# Reshaping a nanobody against DinI

The surface this nanobody covers on damage-inducible protein DinI is a mixture of oily and polar chemistry. A helical stretch presents a tryptophan and a leucine among glutamines and acidic side chains. Nearby lie the hydrophobic edges of two strands, a pair of lysines, and loops carrying methionine, proline and phenylalanine.

Target sequence: MRIEICIAKEKMTKMPTGAVDALKEELTRRISKRYDDVEVIVKSASNDGLTILRAVDKESAQEFVQETLQNVWETADDWFIH

Starting nanobody: QVQLVESGGGLVQAGGSLRLSCAASGSIDGVIFMGWYRQAPGKQRELVAAINDFVPPSYADSVKGRFTISRDNAKNTVYLQMNSLKPGDTAVYYCNLKGFDGGRFRTYWGQGTQVTVSS

This is the structural model for those sequences.
């Protein structure tokens, strides 16, 4: 399963050094509890977005990944280290 | 610095509607999460609704189908439309914003607006 997260350029420039890697690590950790062969890609783009590729159970995977990303952002005070 | 000002709270009868507004001052370009929380007396603060640009809006089970979160980017404002209000929705409602500002992750809270639903 490949998960692609697009972050708008304006937001990306405000992210501290290591923030992209921390996000990739936290998402990979949480999603890997349910799915195998998880690859998280974070890239700069014109708009924010989430894309899920190579999922066997597309509807369930999309719902889980969407809920996970929402919770990751909600709890960023807990896992985000500078 | 971002400051959040909530408005639109008040007293309403059960079955009524209210629209809460959260106006943000300052730069919000780095915002990745916007949410409404509520806290009733003697209870923990709970997330009611959340919105961002990555995924569809989310809602607490107790408000699904009755509450709608939205935003107006031109006004830097987040809204909570509350329909079919029940006495159990009585609480102080808080606006919350999370994002990157000045190379740091930042969390901002409003001061809260009281919503009281009478029988």
């Amino acid at each position: 399963m490949r998960i692609e997260i697009c972050i708008a350029k304006e937001k990306m420039t405000k992210m501290p050094t290591g923030a992209v890697d921390a996000l990739k690590e936290e998402l990979t950790r949480r999603i890997s509890k349910r799915y195998d062969d998880v690859e998280v890609i974070v890239k700069s783009a014109s708009n924010d977005g989430l894309t899920i590729l190579r999922a066997v159970d597309k509807e369930s995977a999309q719902e889980f990944v969407q809920e996970t990303l929402q919770n990751v952002w909600e709890t960023a005070d807990d896992w985000f280290i500078h | 610095q971002v400051q959040l000002v909530e408005s639109g709270g008040g007293l309403v009868q059960a079955g009524g509607s209210l629209r809460l507004s959260c106006a943000a001052s300052g730069s919000i370009d780095g915002v990745i999460f916007m949410g409404w929380y509520r806290q009733a007396p003697g209870k923990q603060r709970e997330l009611v609704a959340a919105i961002n640009d990555f995924v569809p809006p989310s809602y607490a089970d107790s408000v699904k189908g009755r509450f709608t979160i939205s935003r107006d980017n031109a006004k830097n404002t987040v809204y909570l439309q509350m329909n079919s209000l029940k006495p159990g929705d009585t609480a102080v409602y808080y606006c919350n914003l999370k994002g990157f500002d000045g190379g740091r992750f930042r969390t901002y809270w409003g001061q809260g607006t009281q919503v009281t639903v009478s029988s």

Residues are numbered sequentially along each chain, without an antibody numbering scheme. Both the structures and the verdicts on binding drawn from them are computed, not measured.

At the start, the nanobody's CDR1 loop rests on the target's W73. CDR2 reaches the strands and the target's Q66, L69 and Q70, while CDR3 covers the region around the target's P16, D77 and F80. A script picks the mutations, and each design is compared with the parent, the best design so far. Mutated residues always belong to the nanobody.

## V55->Q

Putting glutamine at this CDR2 position weakens predicted binding. Valine packs against the target's Q66, L69 and Q70. Glutamine keeps the latter two and hydrogen bonds to the backbone of Q66, but the neighbouring nanobody residues F54 and P56 lose their contacts with L69 and Q66, respectively. A long, flexible side chain may suit this spot less well than a compact, branched one, so valine stays.

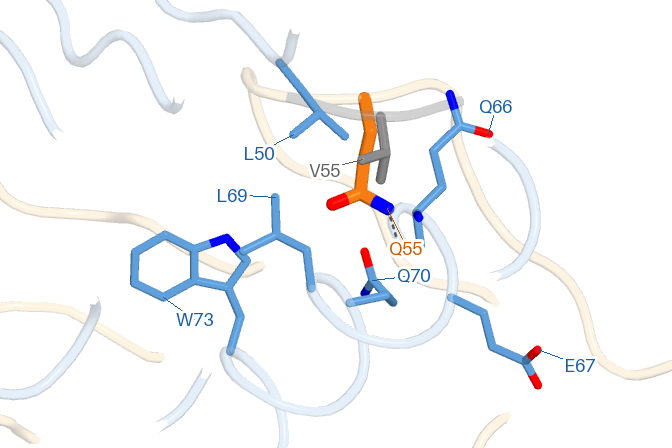
V55->Q near the target's Q66, L69 and Q70, with the old side chain in gray, the new one in orange and target residues in blue. Only one of the repeated predictions is pictured each time, with dashes for its possible hydrogen bonds; some don't hold up in repeat predictions, and the text doesn't count them.

## F54->K and T107->N

With these mutations in CDR2 and CDR3, predicted binding is greatly reduced. In the parent, F54 lies against the target's I5, I7, D48, L69 and W73, and T107 hydrogen bonds to the target's D77. The variant cannot be placed reliably on DinI, so its contacts are unknown. Burying a lysine in a mostly oily site could be costly, but either mutation might be responsible. Both are dropped.

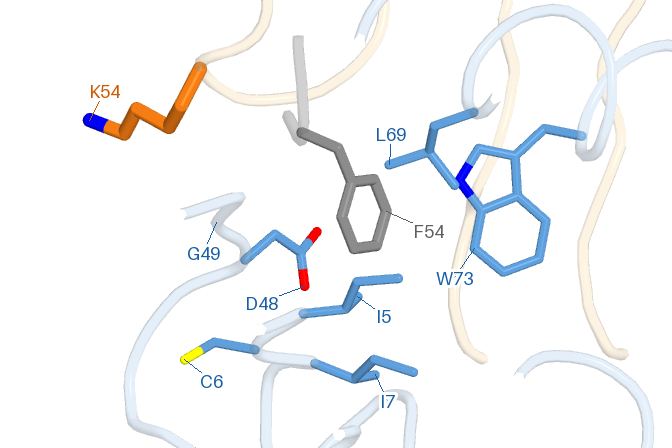
F54->K, with the variant laid onto the parent's pose, among the target's I5, I7, D48, L69 and W73.

## F54->P and V55->I

Predicted binding is essentially unchanged by this pair of CDR2 mutations. Proline gives up the ring's contacts with the target's I5, I7, L69 and W73, and sits against D48, G49 and L50. Isoleucine covers the same helical residues as valine did. Elsewhere, the nanobody's Y37 and K98 gain hydrogen bonds to the target's E74, which may help offset the lost packing. The parent is kept.

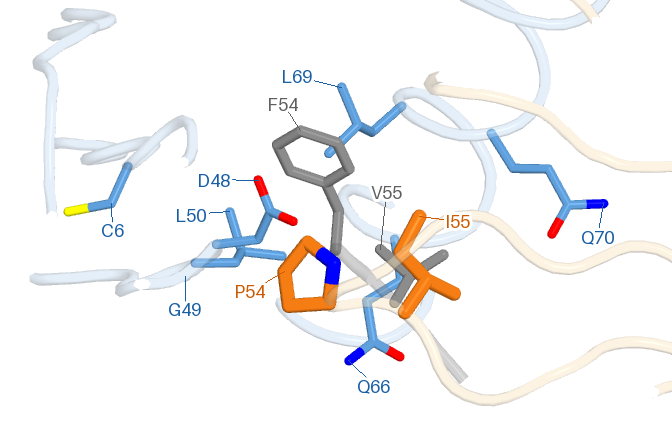
F54->P and V55->I beside the target's D48, G49, L50, Q66, L69 and Q70.

## F100->M

Methionine at this CDR3 position improves predicted binding. Phenylalanine touches the target's K14, M15, P16 and F80, and methionine exchanges F80 for K11. A flexible, nonpolar chain plausibly fits well along the hydrocarbon stems of the two lysines.

The effects spread further. The nanobody's F105 reaches the target's P16 and its Y37 hydrogen bonds to E74, although the salt bridge from its K98 to the target's D77 disappears. This design becomes the parent.

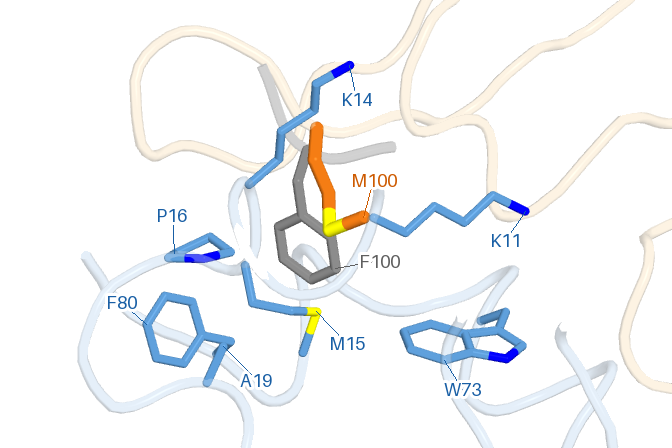
F100->M next to the target's K11, K14, M15, P16 and F80.

## F54->V

Predicted binding is much weaker with valine at position 54. The smaller side chain touches the target's D48, G49 and L69 but no longer reaches I5, I7 or W73. The backbone hydrogen bond from the nanobody's V31 to the target's K11 also goes. Valine probably leaves the site underfilled, though size cannot be the whole story, since proline was tolerated alongside V55->I. Phenylalanine stays.

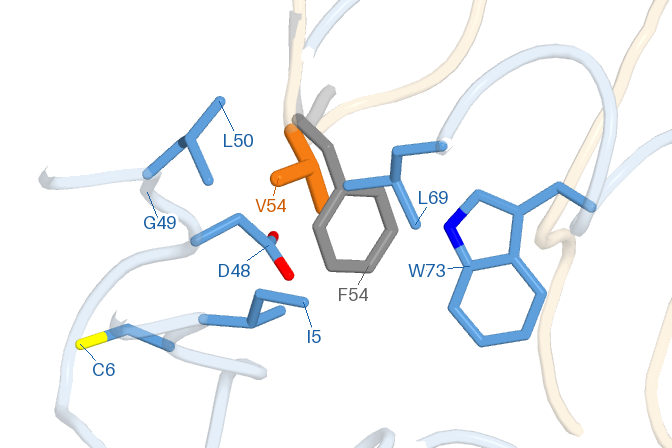
F54->V with the target's I5, D48, G49, L69 and W73.

## N52->S

Shortening this CDR2 residue to serine reduces predicted binding. Asparagine and serine both hydrogen bond to the target's Q70, and the nanobody's F33 even gains a contact with that glutamine. The contacts do not explain the loss, and the parent keeps its asparagine.

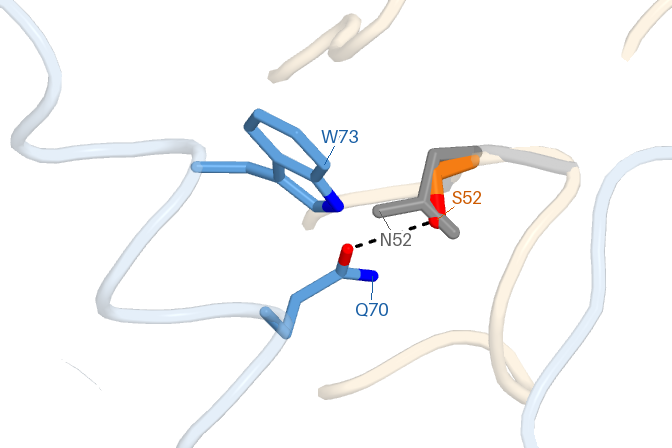
N52->S near the target's Q70 and W73.

## F54->I and R104->L

Together, these mutations give weaker predicted binding. Isoleucine in CDR2 contacts the target's D48, G49, L69 and W73 but misses I5 and I7, and the nanobody's V31 again loses its hydrogen bond to K11. In CDR3, arginine both packs against and hydrogen bonds to the target's H82, whereas leucine can only pack. Either change could account for the decline, and neither is carried forward.

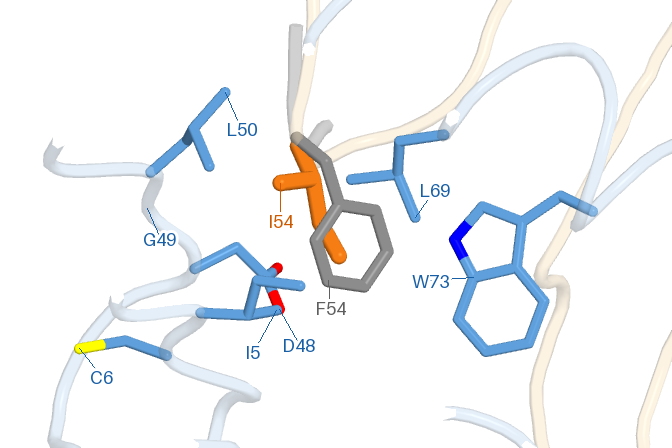
F54->I beside the target's I5, D48, G49, L69 and W73.

## I32->L

Predicted binding is stronger with leucine at this CDR1 position. Both isomers rest on the target's W73, a broad ring that suits a nonpolar partner. Leucine branches farther from the backbone, which may let the loop settle more comfortably. The nanobody's F33 and S58 gain contacts with the target's Q70, while its V55 and F105 lose theirs with L69 and W73, respectively. With such mixed changes the reason is uncertain, but L32 joins M100 in the new parent.

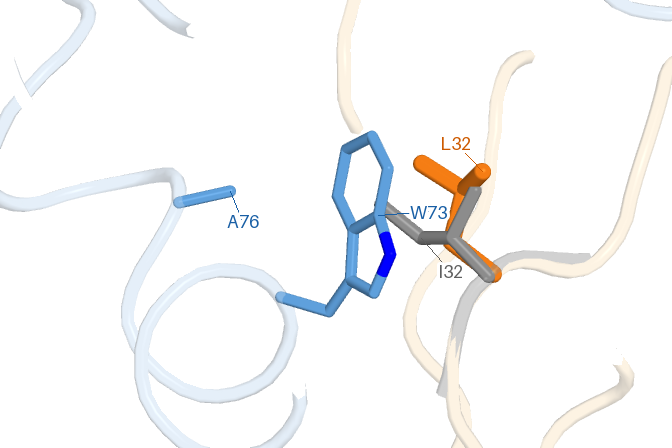
I32->L next to the target's W73 and A76.

## F105->Y

Adding a hydroxyl to this CDR3 ring sharply reduces predicted binding. Phenylalanine nestles among the target's M15, P16, A19, A76, W79 and F80, and makes a backbone hydrogen bond to H82. Tyrosine retains only F80, and the nanobody's Y37 and K98 also lose contacts with the target's E74. The likely explanation is that this nonpolar hollow has neither room nor a partner for the hydroxyl, so the ring is displaced. The mutation is discarded.

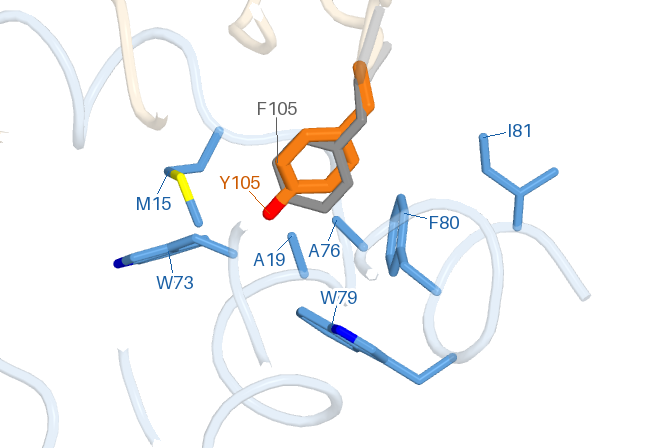
F105->Y with the target's M15, A19, A76, W79 and F80.

## F33->L

Leucine at this CDR1 position leaves predicted binding about the same. Phenylalanine spans the target's Q70, W73 and E74, while leucine reaches only Q70. The nanobody's F105 picks up a contact with W73, perhaps compensating. The ring at position 33 seems dispensable here, but with nothing gained the parent stands.

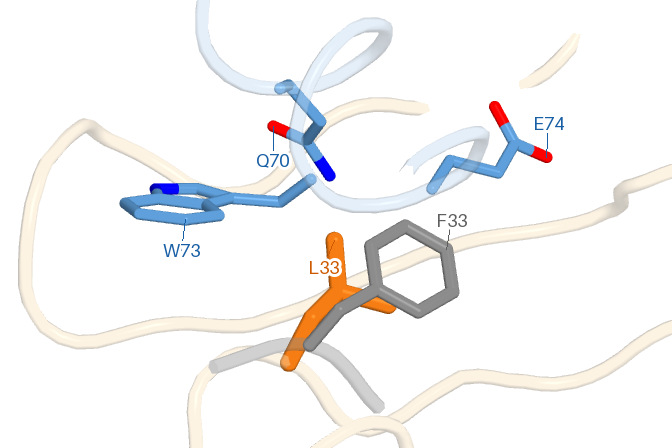
F33->L beside the target's Q70, W73 and E74.

## F54->L and R104->K

Predicted binding falls steeply when these CDR2 and CDR3 mutations are combined. Leucine keeps most of phenylalanine's partners on the target, exchanging I7 for G49, and lysine packs on the target's H82 just as arginine does in this parent. The nanobody's V31 loses its hydrogen bond to K11, and packing around the target's Q70 and L50 shifts. These modest changes do not readily explain so large a drop. Both mutations are set aside.

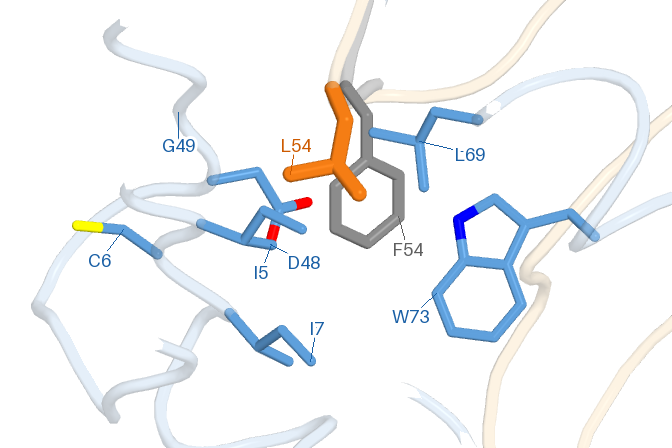
F54->L among the target's I5, I7, D48, G49, L69 and W73.

## F54->L

On its own, leucine at position 54 reduces predicted binding. It again touches the target's I5, D48, G49, L69 and W73 without reaching I7, and the nanobody's V55 and F105 lose contact with L50 and W79, respectively. Leucine may be an imperfect stand-in for a flat ring, and it is not kept. Because this loss is milder than the previous one, R104->K appears to carry a cost of its own, at least alongside L54.

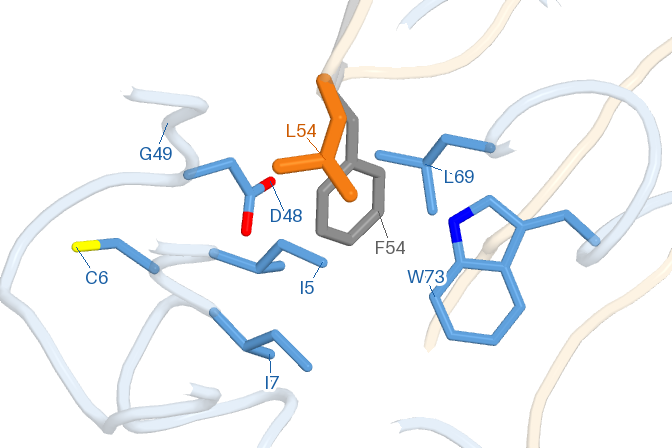
F54->L with the target's I5, I7, D48, G49, L69 and W73.

## F54->W and M100->I

This CDR2 and CDR3 pair strengthens predicted binding. Tryptophan packs against the target's D48, G49, L69 and W73. It gives up I5 and I7 but hydrogen bonds to the backbone of the target's C6, something phenylalanine's ring has no donor for. Isoleucine keeps methionine's contacts with the target's K11, K14 and M15 while losing P16.

A large ring that also satisfies a strand's backbone is an appealing explanation, but neither mutation is tested alone, so the credit is shared. Both enter the new parent.

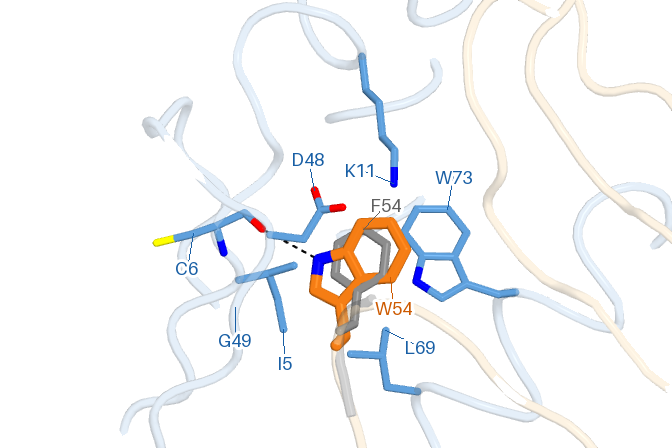
F54->W beside the target's C6, D48, G49, L69 and W73.

## F105->Y

In the parent carrying W54 and I100, tyrosine at position 105 weakens predicted binding. The ring leaves the target's M15, P16, A19 and W79 and lies against A76, D77, F80 and H82. This time it hydrogen bonds to both the side chain and the backbone of D77, and the nanobody's K98 regains its salt bridge there. These polar contacts may soften the loss, but they apparently do not repay leaving the hollow. Phenylalanine remains.

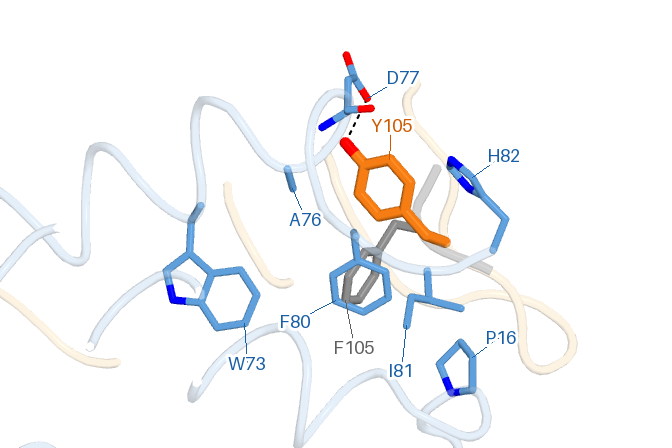
F105->Y near the target's P16, A76, D77, F80 and H82.

## V55->T and F105->Y

Predicted binding holds roughly level with these two mutations. Tyrosine again trades much of the hollow for hydrogen bonds to the target's D77. Threonine, shaped much like valine, keeps the target's Q66 and L69 but loses Q70, and the nanobody's N52 gains a contact with W73. Since tyrosine alone is unfavourable in this parent, threonine seems to compensate, though the contacts do not show how. The parent is retained.

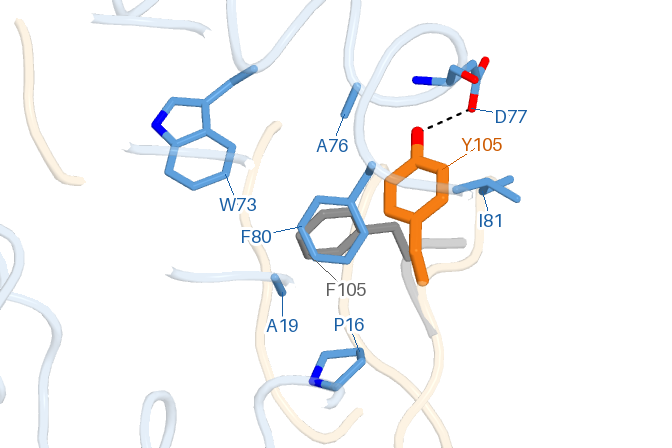
F105->Y with the target's P16, A19, A76, D77 and F80.

## I28->V and M34->S

These two CDR1 mutations make no appreciable difference to predicted binding. Neither position has a steady contact with the target before or after, which fits the neutral result. Inward-facing residues can still matter for a nanobody's stability, which this comparison does not address. Neither mutation is adopted.

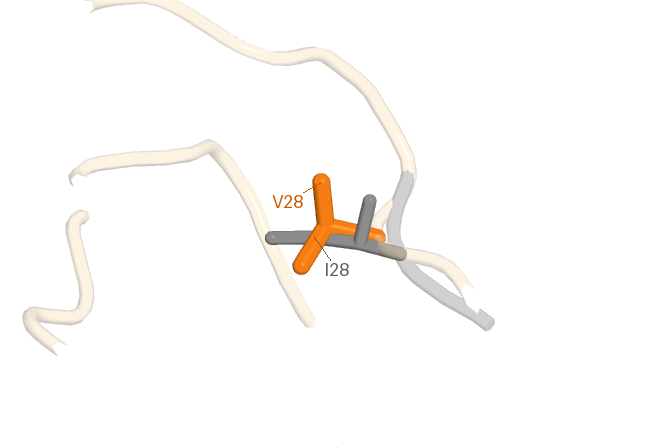
I28->V, with no target residue close enough to be drawn.

## The final design

The best design is the one produced by F54->W and M100->I. It differs from the start by I32->L, F54->W and F100->I, the last reached by way of methionine. Its predicted binding is far stronger than the starting nanobody's, and its interface is modelled with confidence.

Final nanobody: QVQLVESGGGLVQAGGSLRLSCAASGSIDGVLFMGWYRQAPGKQRELVAAINDWVPPSYADSVKGRFTISRDNAKNTVYLQMNSLKPGDTAVYYCNLKGIDGGRFRTYWGQGTQVTVSS

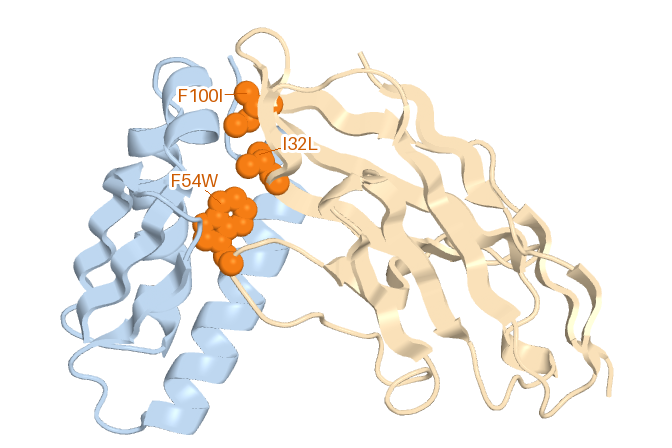
The final complex, with DinI in pale blue, the nanobody in pale orange and the side chains that differ from the start as orange spheres.

## What DinI wants from a binder

The predictions favor hydrophobic anchors at two sites. Nanobody position 54 sits between the target's strands and its L69 and W73, and does best with an aromatic ring: phenylalanine, or tryptophan paired with I100. Valine and leucine weaken predicted binding there, and the designs carrying isoleucine or lysine also fare poorly, although proline is tolerated with I55. Position 105 is best left as phenylalanine in the hollow lined by the target's M15, P16, A19, A76, W79 and F80. Tyrosine never brings a net gain, even when it makes new hydrogen bonds.

Around these anchors, the predictions favor leucine at 32 against the target's W73, and methionine or, with W54, isoleucine at 100 along the target's K11, K14 and M15. Position 55 suits a compact, branched side chain better than glutamine. Asparagine at 52 and arginine at 104 are worth keeping, while positions 28, 33 and 34 tolerate the substitutions tried.

Polar contacts complete the modelled interface: the nanobody's D29 and D53 pair with the target's K14 and K11, its Y37 and K98 hydrogen bond to E74, and its T107 to D77. The predictions favor keeping this rim in place and avoiding mutations that buy a hydrogen bond by pulling an anchor out of its site.